# A minibinder against a halobacterial output domain

The starting design was a 94-residue minibinder, set with a strand and a helix against a halobacterial output domain-containing protein from Natrialbaceae.

Target sequence: MNKNKYRRRIEDGESATVAVTRAVARVSNTPSEELPTLYGSIPTNALDALVDRGDDVQIRFEYDGFDVEVTAEEVRLEKRH

Starting design: SSKSKFEESEKAAKKARKDFGIDEDAEPIIYESPEDLFDFAKDKLDENVLEALKELAKNATIFIPFPYPEEGYLIIVLIDKKGKPILLKIKLKQ

Co-folded model of the target and the binder:
């Protein structure tokens, strides 16, 4: 319920794509350049537009073995087993 | 038969409502195609958001929108070409 979860804020000027990639790199202790492309899990231009331009948006998808939730304010990760 | 597709859509809608915390008494509108959603939504969403939804639909094997106009939200349940689900909730313009 709680120890398999991670969250981080999306910073000013940071795209949702970058925020998700950074979150997974941090949690998996893996350099971002060694991660699978995020585009392979969700079209990244669509993800960024939804988060930047959407109102009260929530998006959930799978990436690199994680359940990812993105809002305008943060990224949340939960490891899949 | 179309009843089987309807039952799968209703199950997906129920799961999305539970997952996103939408009132279980809200009545979804189930469209047969993404184009019907885009016509409904063109004056209810930012143009860039609408284009993003079109991009998601283009890359999906299943794309099921559930507009909740009385609640002010749009829920989208889709399955991408790799069989992975994407769930989206977004507020509609009042």
């Amino acid at each position: 319920m709680n120890k398999n979860k991670y969250r981080r804020r999306i910073e000013d000027g940071e795209s949702a794509t970058v925020a998700v990639t950074r979150a997974v790199a941090r949690v998996s202790n893996t350099p971002s350049e060694e991660l699978p492309t995020l585009y392979g899990s969700i079209p990244t231009n669509a993800l960024d537009a939804l988060v930047d331009r959407g109102d009260d948006v929530q998006i959930r998808f799978e990436y690199d073995g994680f359940d990812v939730e993105v809002t305008a304010e943060e990224v949340r990760l939960e490891k899949r087993h | 038969s179309s009843k089987s597709k309807f039952e799968e859509s209703e199950k997906a809608a129920k799961k999305a409502r539970k997952d996103f915390g939408i009132d279980e008494d809200a009545e979804p509108i189930i469209y047969e195609s993404p184009e019907d959603l885009f016509d409904f939504a063109k004056d209810k969403l930012d143009e860039n958001v609408l284009e993003a939804l079109k991009e998601l639909a283009k890359n999906a094997t299943i794309f099921i929108p559930f507009p909740y106009p009385e609640e002010g939200y749009l829920i989208i349940v889709l399955i991408d070409k790799k069989g992975k689900p994407i769930l989206l909730k977004i507020k509609l313009k009042q």

The binder's third strand paired with the target's backbone: Leu87 with Arg60, Lys89 with Gln58 and Lys91 with Asp55. Its third helix lay across target Pro43, Ala46, Leu50 and Arg53. Below, residues belong to the binder unless assigned to the target.

All structures and effects on binding described here were computed predictions, not measurements. Each mutant was compared with the baseline, the best design up to that point.

## The pairing strand

The first mutant combined F20Y, K82R and K91E. Phe20 had rested on target Gln58 and Arg60, Lys82 had hydrogen-bonded to the backbone of target Gly40, and Lys91 had lain against target Asp55 and Asp56. Predicted affinity was essentially unchanged. Tyr20 and Arg82 preserved the old contacts, while Glu91 lost its backbone bond and brought a negative charge near target Asp56, with no evident net cost.

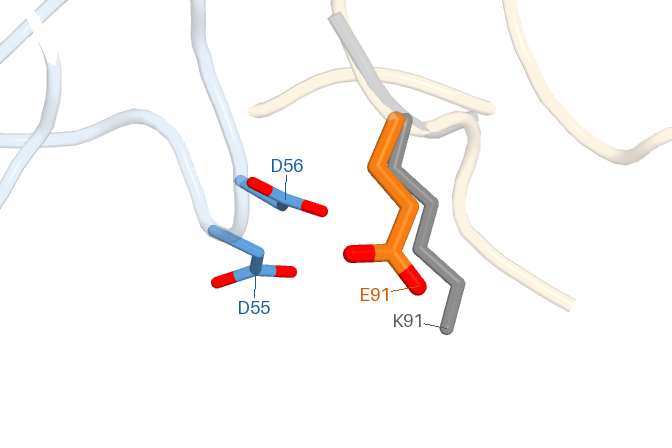
K91E beside target Asp55 and Asp56, with the old side chain gray, the new one orange and target residues blue. Throughout, dashed lines are the polar contacts of just the one model drawn; the text goes by what most predictions agree on, which may be fewer bonds.

Next came L88R, I90V and K91N. Leu88 had packed on target Leu50 and Ile59, Ile90 had grazed target Leu50 and Asp55 to Val57, and Lys91 had paired with target Asp55. The calculation strongly disfavored this mutant and could not place it reliably on the target. Forcing a charged arginine into a hydrophobic patch was a likely cause, though the swaps were not tested separately.

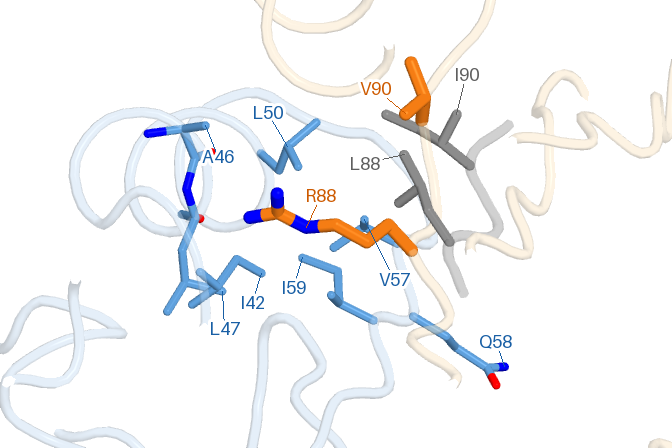
L88R and I90V, laid onto the earlier design's pose, near target Leu50, Val57 and Ile59.

F20Y returned alongside L88S and K89L. Phe20 and Lys89 had both leaned on target Gln58, and Leu88 on target Leu50 and Ile59. Predicted affinity was lower. Tyr20 hydrogen-bonded to target Gln58, but Leu89 kept only its backbone bond and Ser88 hardly reached the hydrophobic patch. The small, polar serine probably left that surface poorly covered.

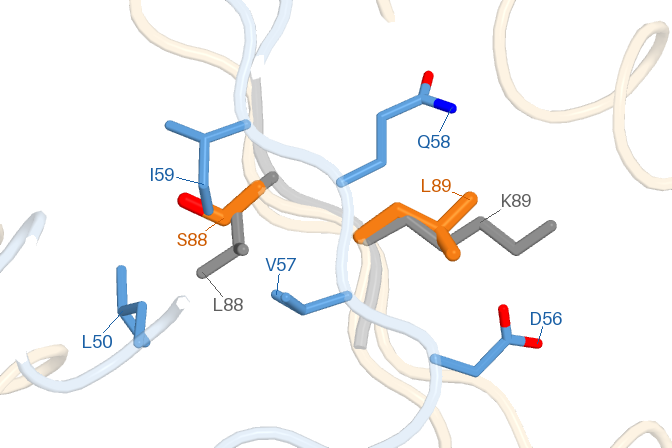
K89L and L88S opposite target Leu50, Gln58 and Ile59.

L87Y and K89Y replaced the residues that paired with and packed on target Arg60 and Gln58. The calculation showed no real preference. Both tyrosines retained those interactions, although Tyr73 lost its hold on target Asp56. Strand pairing relies on the main chain, which may explain why this face accepted large rings.

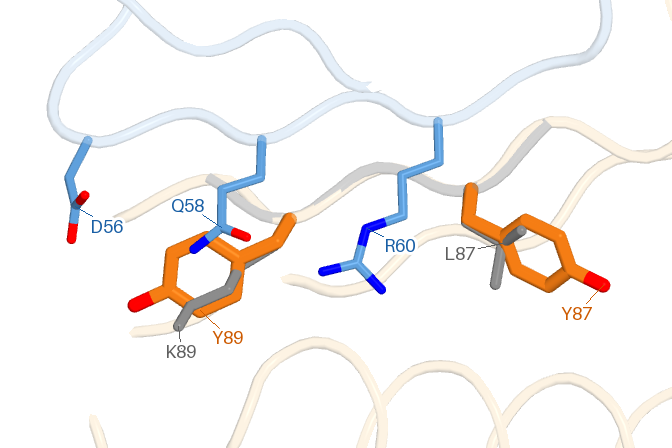
L87Y and K89Y beside target Asp56, Gln58 and Arg60.

## The helices and their neighboring loops

Another mutant carried D46E, P69V and K89R. Asp46 had formed a salt bridge with target Arg53, Pro69 had made no lasting contact, and Lys89 had rested on target Gln58. Predicted affinity stayed about level. Glu46 lost the bridge and Arg89 made only the backbone bond, while Leu56 gained target Ile42 and Leu50. Gains and losses may have offset each other.

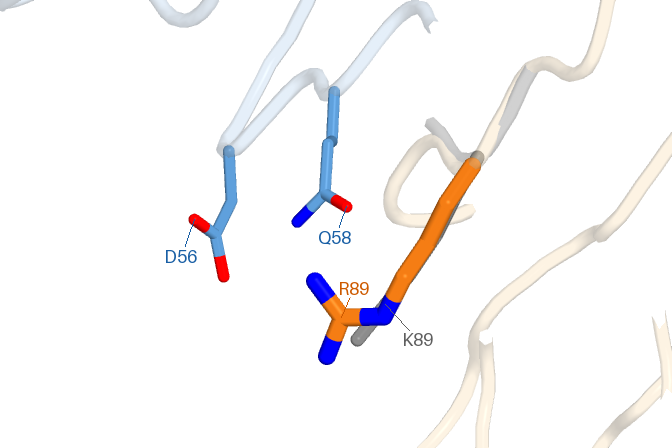
K89R near target Asp56 and Gln58.

D19V was paired with I62D. Asp19, in the first helix, had made a hydrogen bond involving the backbone with target Arg60, whereas Ile62 had no regular target partner. This mutant was favored by the calculation and became the baseline, so both swaps were carried forward. Val19 packed on target Arg60 as Leu87 ceased to, and Asp62 stayed off the interface. Valine may have suited the arginine's hydrocarbon stem, but an indirect effect of Asp62 was also possible.

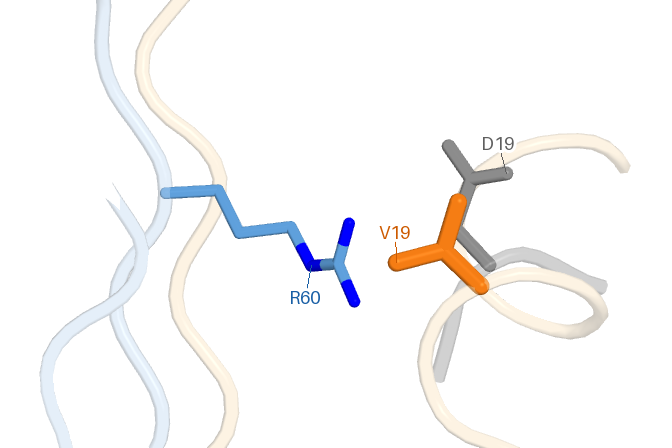
D19V beside target Arg60.

A52L and K91R enlarged an alanine seated on target Ala46 and Leu50 and a lysine lying on target Asp55 and Asp56. Predicted affinity came out lower. Arg91 formed salt bridges with both aspartates, but Leu52 traded target Ala46 for Ala49, Asp46 lost target Arg53, and Glu55 left target Pro43. The bulkier leucine may have displaced the helix, outweighing the new bridges.

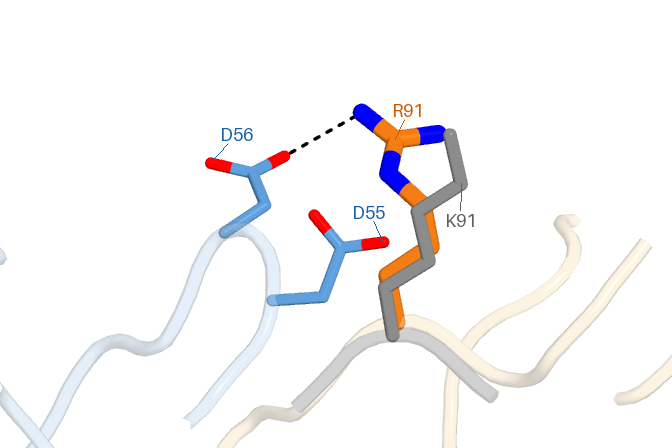
K91R with target Asp55 and Asp56.

The swaps D46K, L56M and L87I altered the bridge to target Arg53, a leucine on target Pro43 and Ala46, and the backbone partner of target Arg60. The calculation disfavored them. Ile87 kept its pairing, Met56 additionally reached target Ile42, Leu47 and Leu50, and Lys46 bridged to target Asp55 instead. However, Glu55 and Asn59 both left target Pro43, and Lys15 approached the like-charged target Arg80. A shifted helix may have cost more than the methionine supplied.

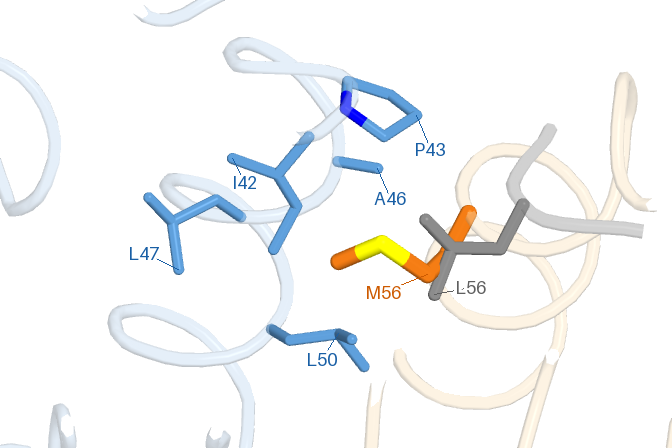
L56M among target Ile42, Pro43, Ala46, Leu47 and Leu50.

A52E, K82Q and K89H followed, at positions that had touched target Ala46 and Leu50, Gly40, and Gln58, respectively. The result was lower predicted affinity. Gln82 lost the hydrogen bond, and His89 kept only its backbone pairing. Like leucine before it, Glu52 moved from target Ala46 to Ala49, and the helix loosened from target Pro43. The repeated pattern suggested that position 52 had little room for a larger side chain.

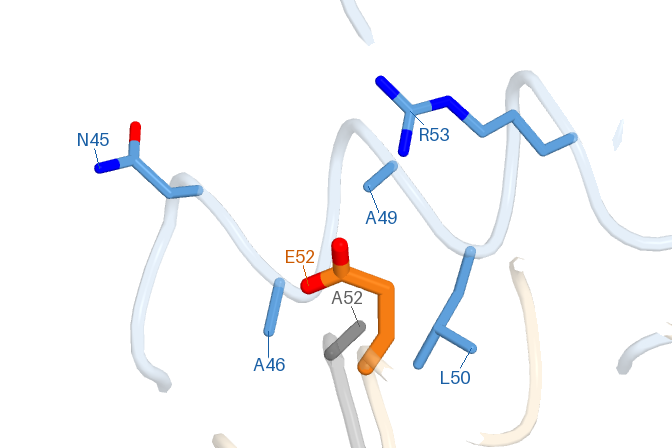
A52E facing target Ala46, Ala49, Leu50 and Arg53.

## The hydrophobic patch and its borders

In the mutant V19T, D46Y and I86V, the original residues had met target Arg60, Arg53, and Ile42 with Phe61, respectively. It was disfavored by the calculation. Thr19 only brushed its arginine, Tyr46 packed without a salt bridge, and Val86 held target Phe61 but no longer reached Ile42. Each swap gave up an interaction, so the penalty may have been shared.

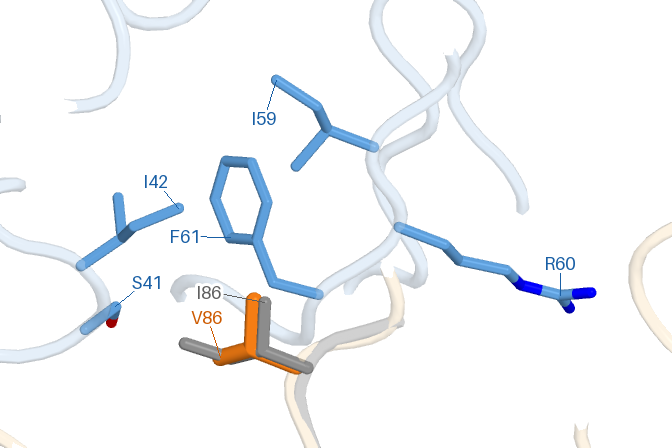
I86V near target Ile42 and Phe61.

K89R was tried with T61P. Lys89 had packed on target Gln58, while Thr61, in the first strand, had no stable target contact. Predicted affinity fell below that of the baseline. Arg89 again made just the backbone bond, Pro61 stayed off the target, and Ile86 lost target Phe61. Proline lacks a backbone amide hydrogen and may have disturbed the binder's own sheet.

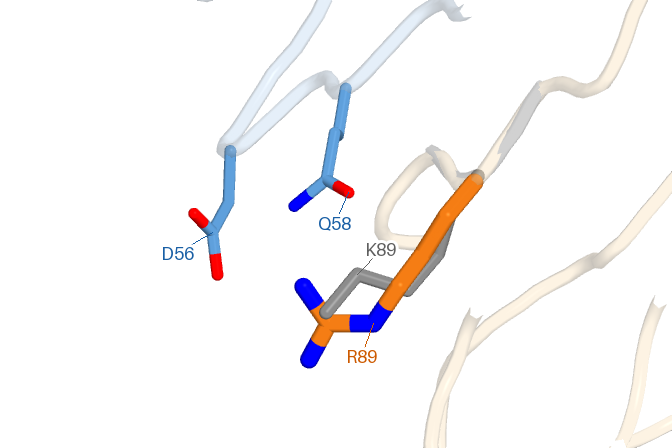
K89R alongside target Asp56 and Gln58.

L56F, P85Y and K89F put aromatic rings where the old residues had covered target Pro43 and Ala46, skimmed target Arg60 to Glu62, and packed on target Gln58. The calculation rated the mutant about equal to the baseline. Phe56 added target Ile42 and Leu50, Tyr85 remained peripheral, and Phe89 kept the lysine's contacts, but Tyr73 left target Asp56. As with methionine, a wider reach from position 56 came with no net predicted gain.

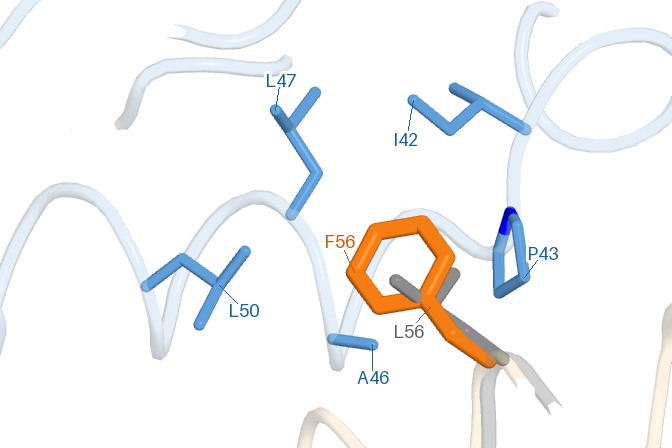
L56F against target Ile42, Pro43, Ala46 and Leu50.

S33K and V77I, both at positions without lasting target contacts, were combined with K89R at the lysine on target Gln58. Predicted affinity was higher, and all three swaps passed into the new baseline. Arg89 now formed a salt bridge with target Asp56 and hydrogen-bonded to its backbone, while Leu53 took over target Leu50 from Leu88. The earlier Arg89 mutants had neither shown these bonds nor improved. Lys33 and Ile77, still off the interface, may have helped by adjusting the binder's structure.

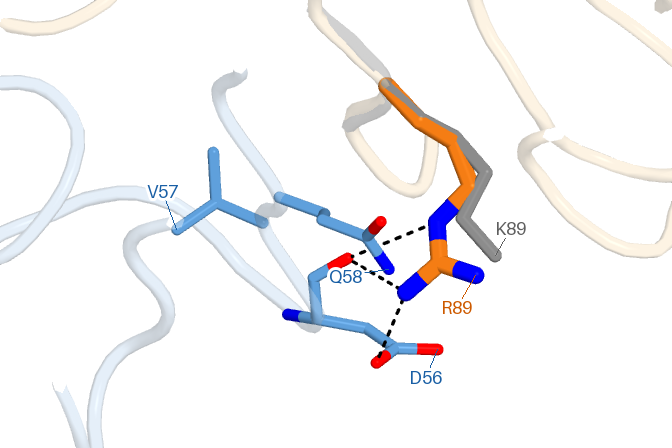
K89R with target Asp56, Val57 and Gln58.

N59E and A60L changed the end of the third helix, where Asn59 had touched target Pro43 and Ala60 had no consistent partner. Predicted affinity was much lower. Glu59 still met the proline and Leu60 stayed off the target, but Ala52, Leu53 and Glu55 lost target Ala46, Leu50 and Pro43, respectively. The added bulk or charge may have unseated the helix.

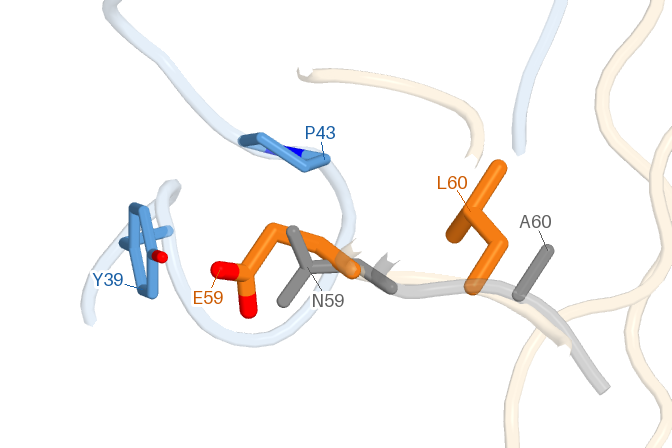
N59E and A60L near target Tyr39 and Pro43.

## The strands and loops around the site

D80N and P85K replaced residues that had only grazed the target, at Ser41 and at Arg60 to Glu62. Predicted affinity barely moved. Asn80 hydrogen-bonded to the backbone of target Ser41, but Lys82 lost its bond to target Gly40, and Lys85 formed no bridge with nearby target Glu62. One polar contact had apparently been exchanged for another.

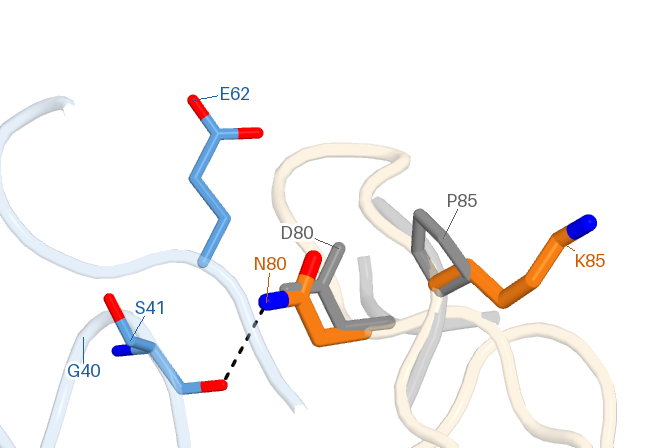
P85K and D80N near target Gly40, Ser41 and Glu62.

D46E and N48E, at residues touching target Arg53, were joined by R89P, at the arginine bonded to target Asp56 and Gln58. The calculation heavily disfavored this mutant. Both glutamates bridged to target Arg53, and Pro89 retained a backbone bond to target Gln58, but the bonds to target Asp56 vanished. Proline fits poorly within a paired strand, so strain may have compounded that loss.

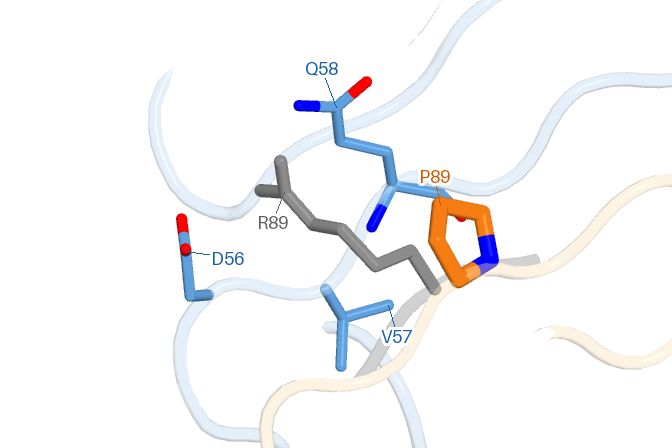
R89P opposite target Asp56, Val57 and Gln58.

F66A and P67V altered first-strand residues that had no persistent contact with the target. The calculation neither favored nor disfavored the pair. The new residues also stayed clear of the target. Asn48, Asn59 and Lys91 lost some packing, which suggested that those rim contacts contributed little here.

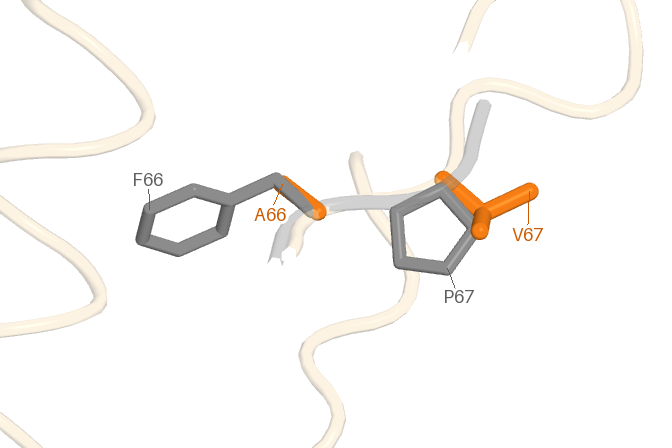
F66A and P67V, with no target residue close enough to be drawn.

P69V and E70D changed a loop that likewise lay off the interface. Predicted affinity was lower. Neither new residue engaged the target, yet Phe20, Leu53 and Ile86 lost target Arg60, Leu50 and Phe61, and Lys15 approached target Arg80. The contacts did not reveal how the loop produced these shifts.

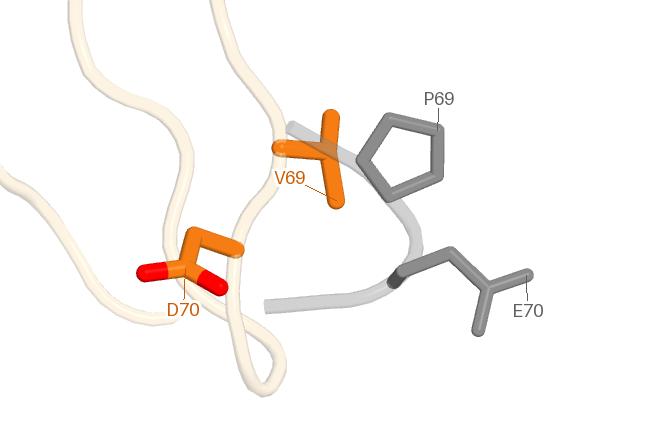
P69V and E70D, with the old binder laid onto the new pose and no target residue close enough to be drawn.

## What the target wants from a binder

The best design carried D19V, S33K, I62D, V77I and K89R. It was favored over the starting design, and its interface was predicted with confidence.

Final design: SSKSKFEESEKAAKKARKVFGIDEDAEPIIYEKPEDLFDFAKDKLDENVLEALKELAKNATDFIPFPYPEEGYLIIILIDKKGKPILLRIKLKQ

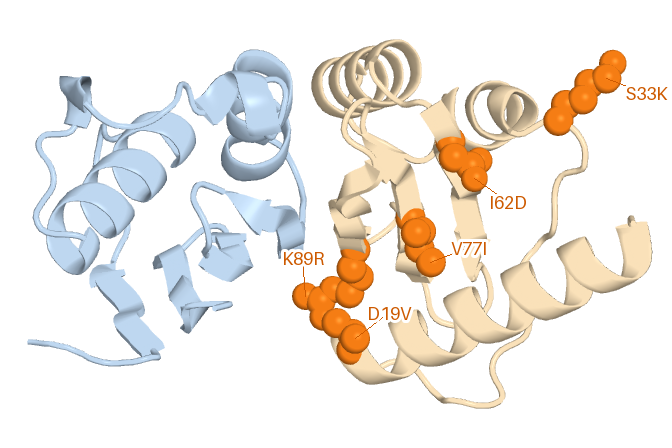
The whole final complex, with the target pale blue, the binder pale orange and side chains that differ from the start as orange spheres.

Because swaps were always tested in groups, the preferences at single positions remained inferences. The predictions favored a regular strand pairing through positions 87, 89 and 91 with target Arg60, Gln58 and Asp55. Between those bonds and beside them, they favored full-sized hydrophobic side chains: Ile86 on target Ile42 and Phe61, and Leu88 on target Ile59. On the third helix, they favored a small Ala52 against target Ala46 and Leu50, with Leu53 and Leu56 covering the surrounding nonpolar surface.

At the rim, the favored design placed Val19 and Phe20 on target Arg60 and Asp46 against target Arg53. Arginine at position 89 appeared useful when it could reach target Asp56, but extra salt bridges did not by themselves ensure higher predicted affinity.

The predictions argued against polar or charged residues at position 88, larger side chains at 52, added bulk and charge at 59 and 60, and new prolines in the strands. Overall, they favored keeping the strand paired and the helix closely seated over adding contacts at the expense of either.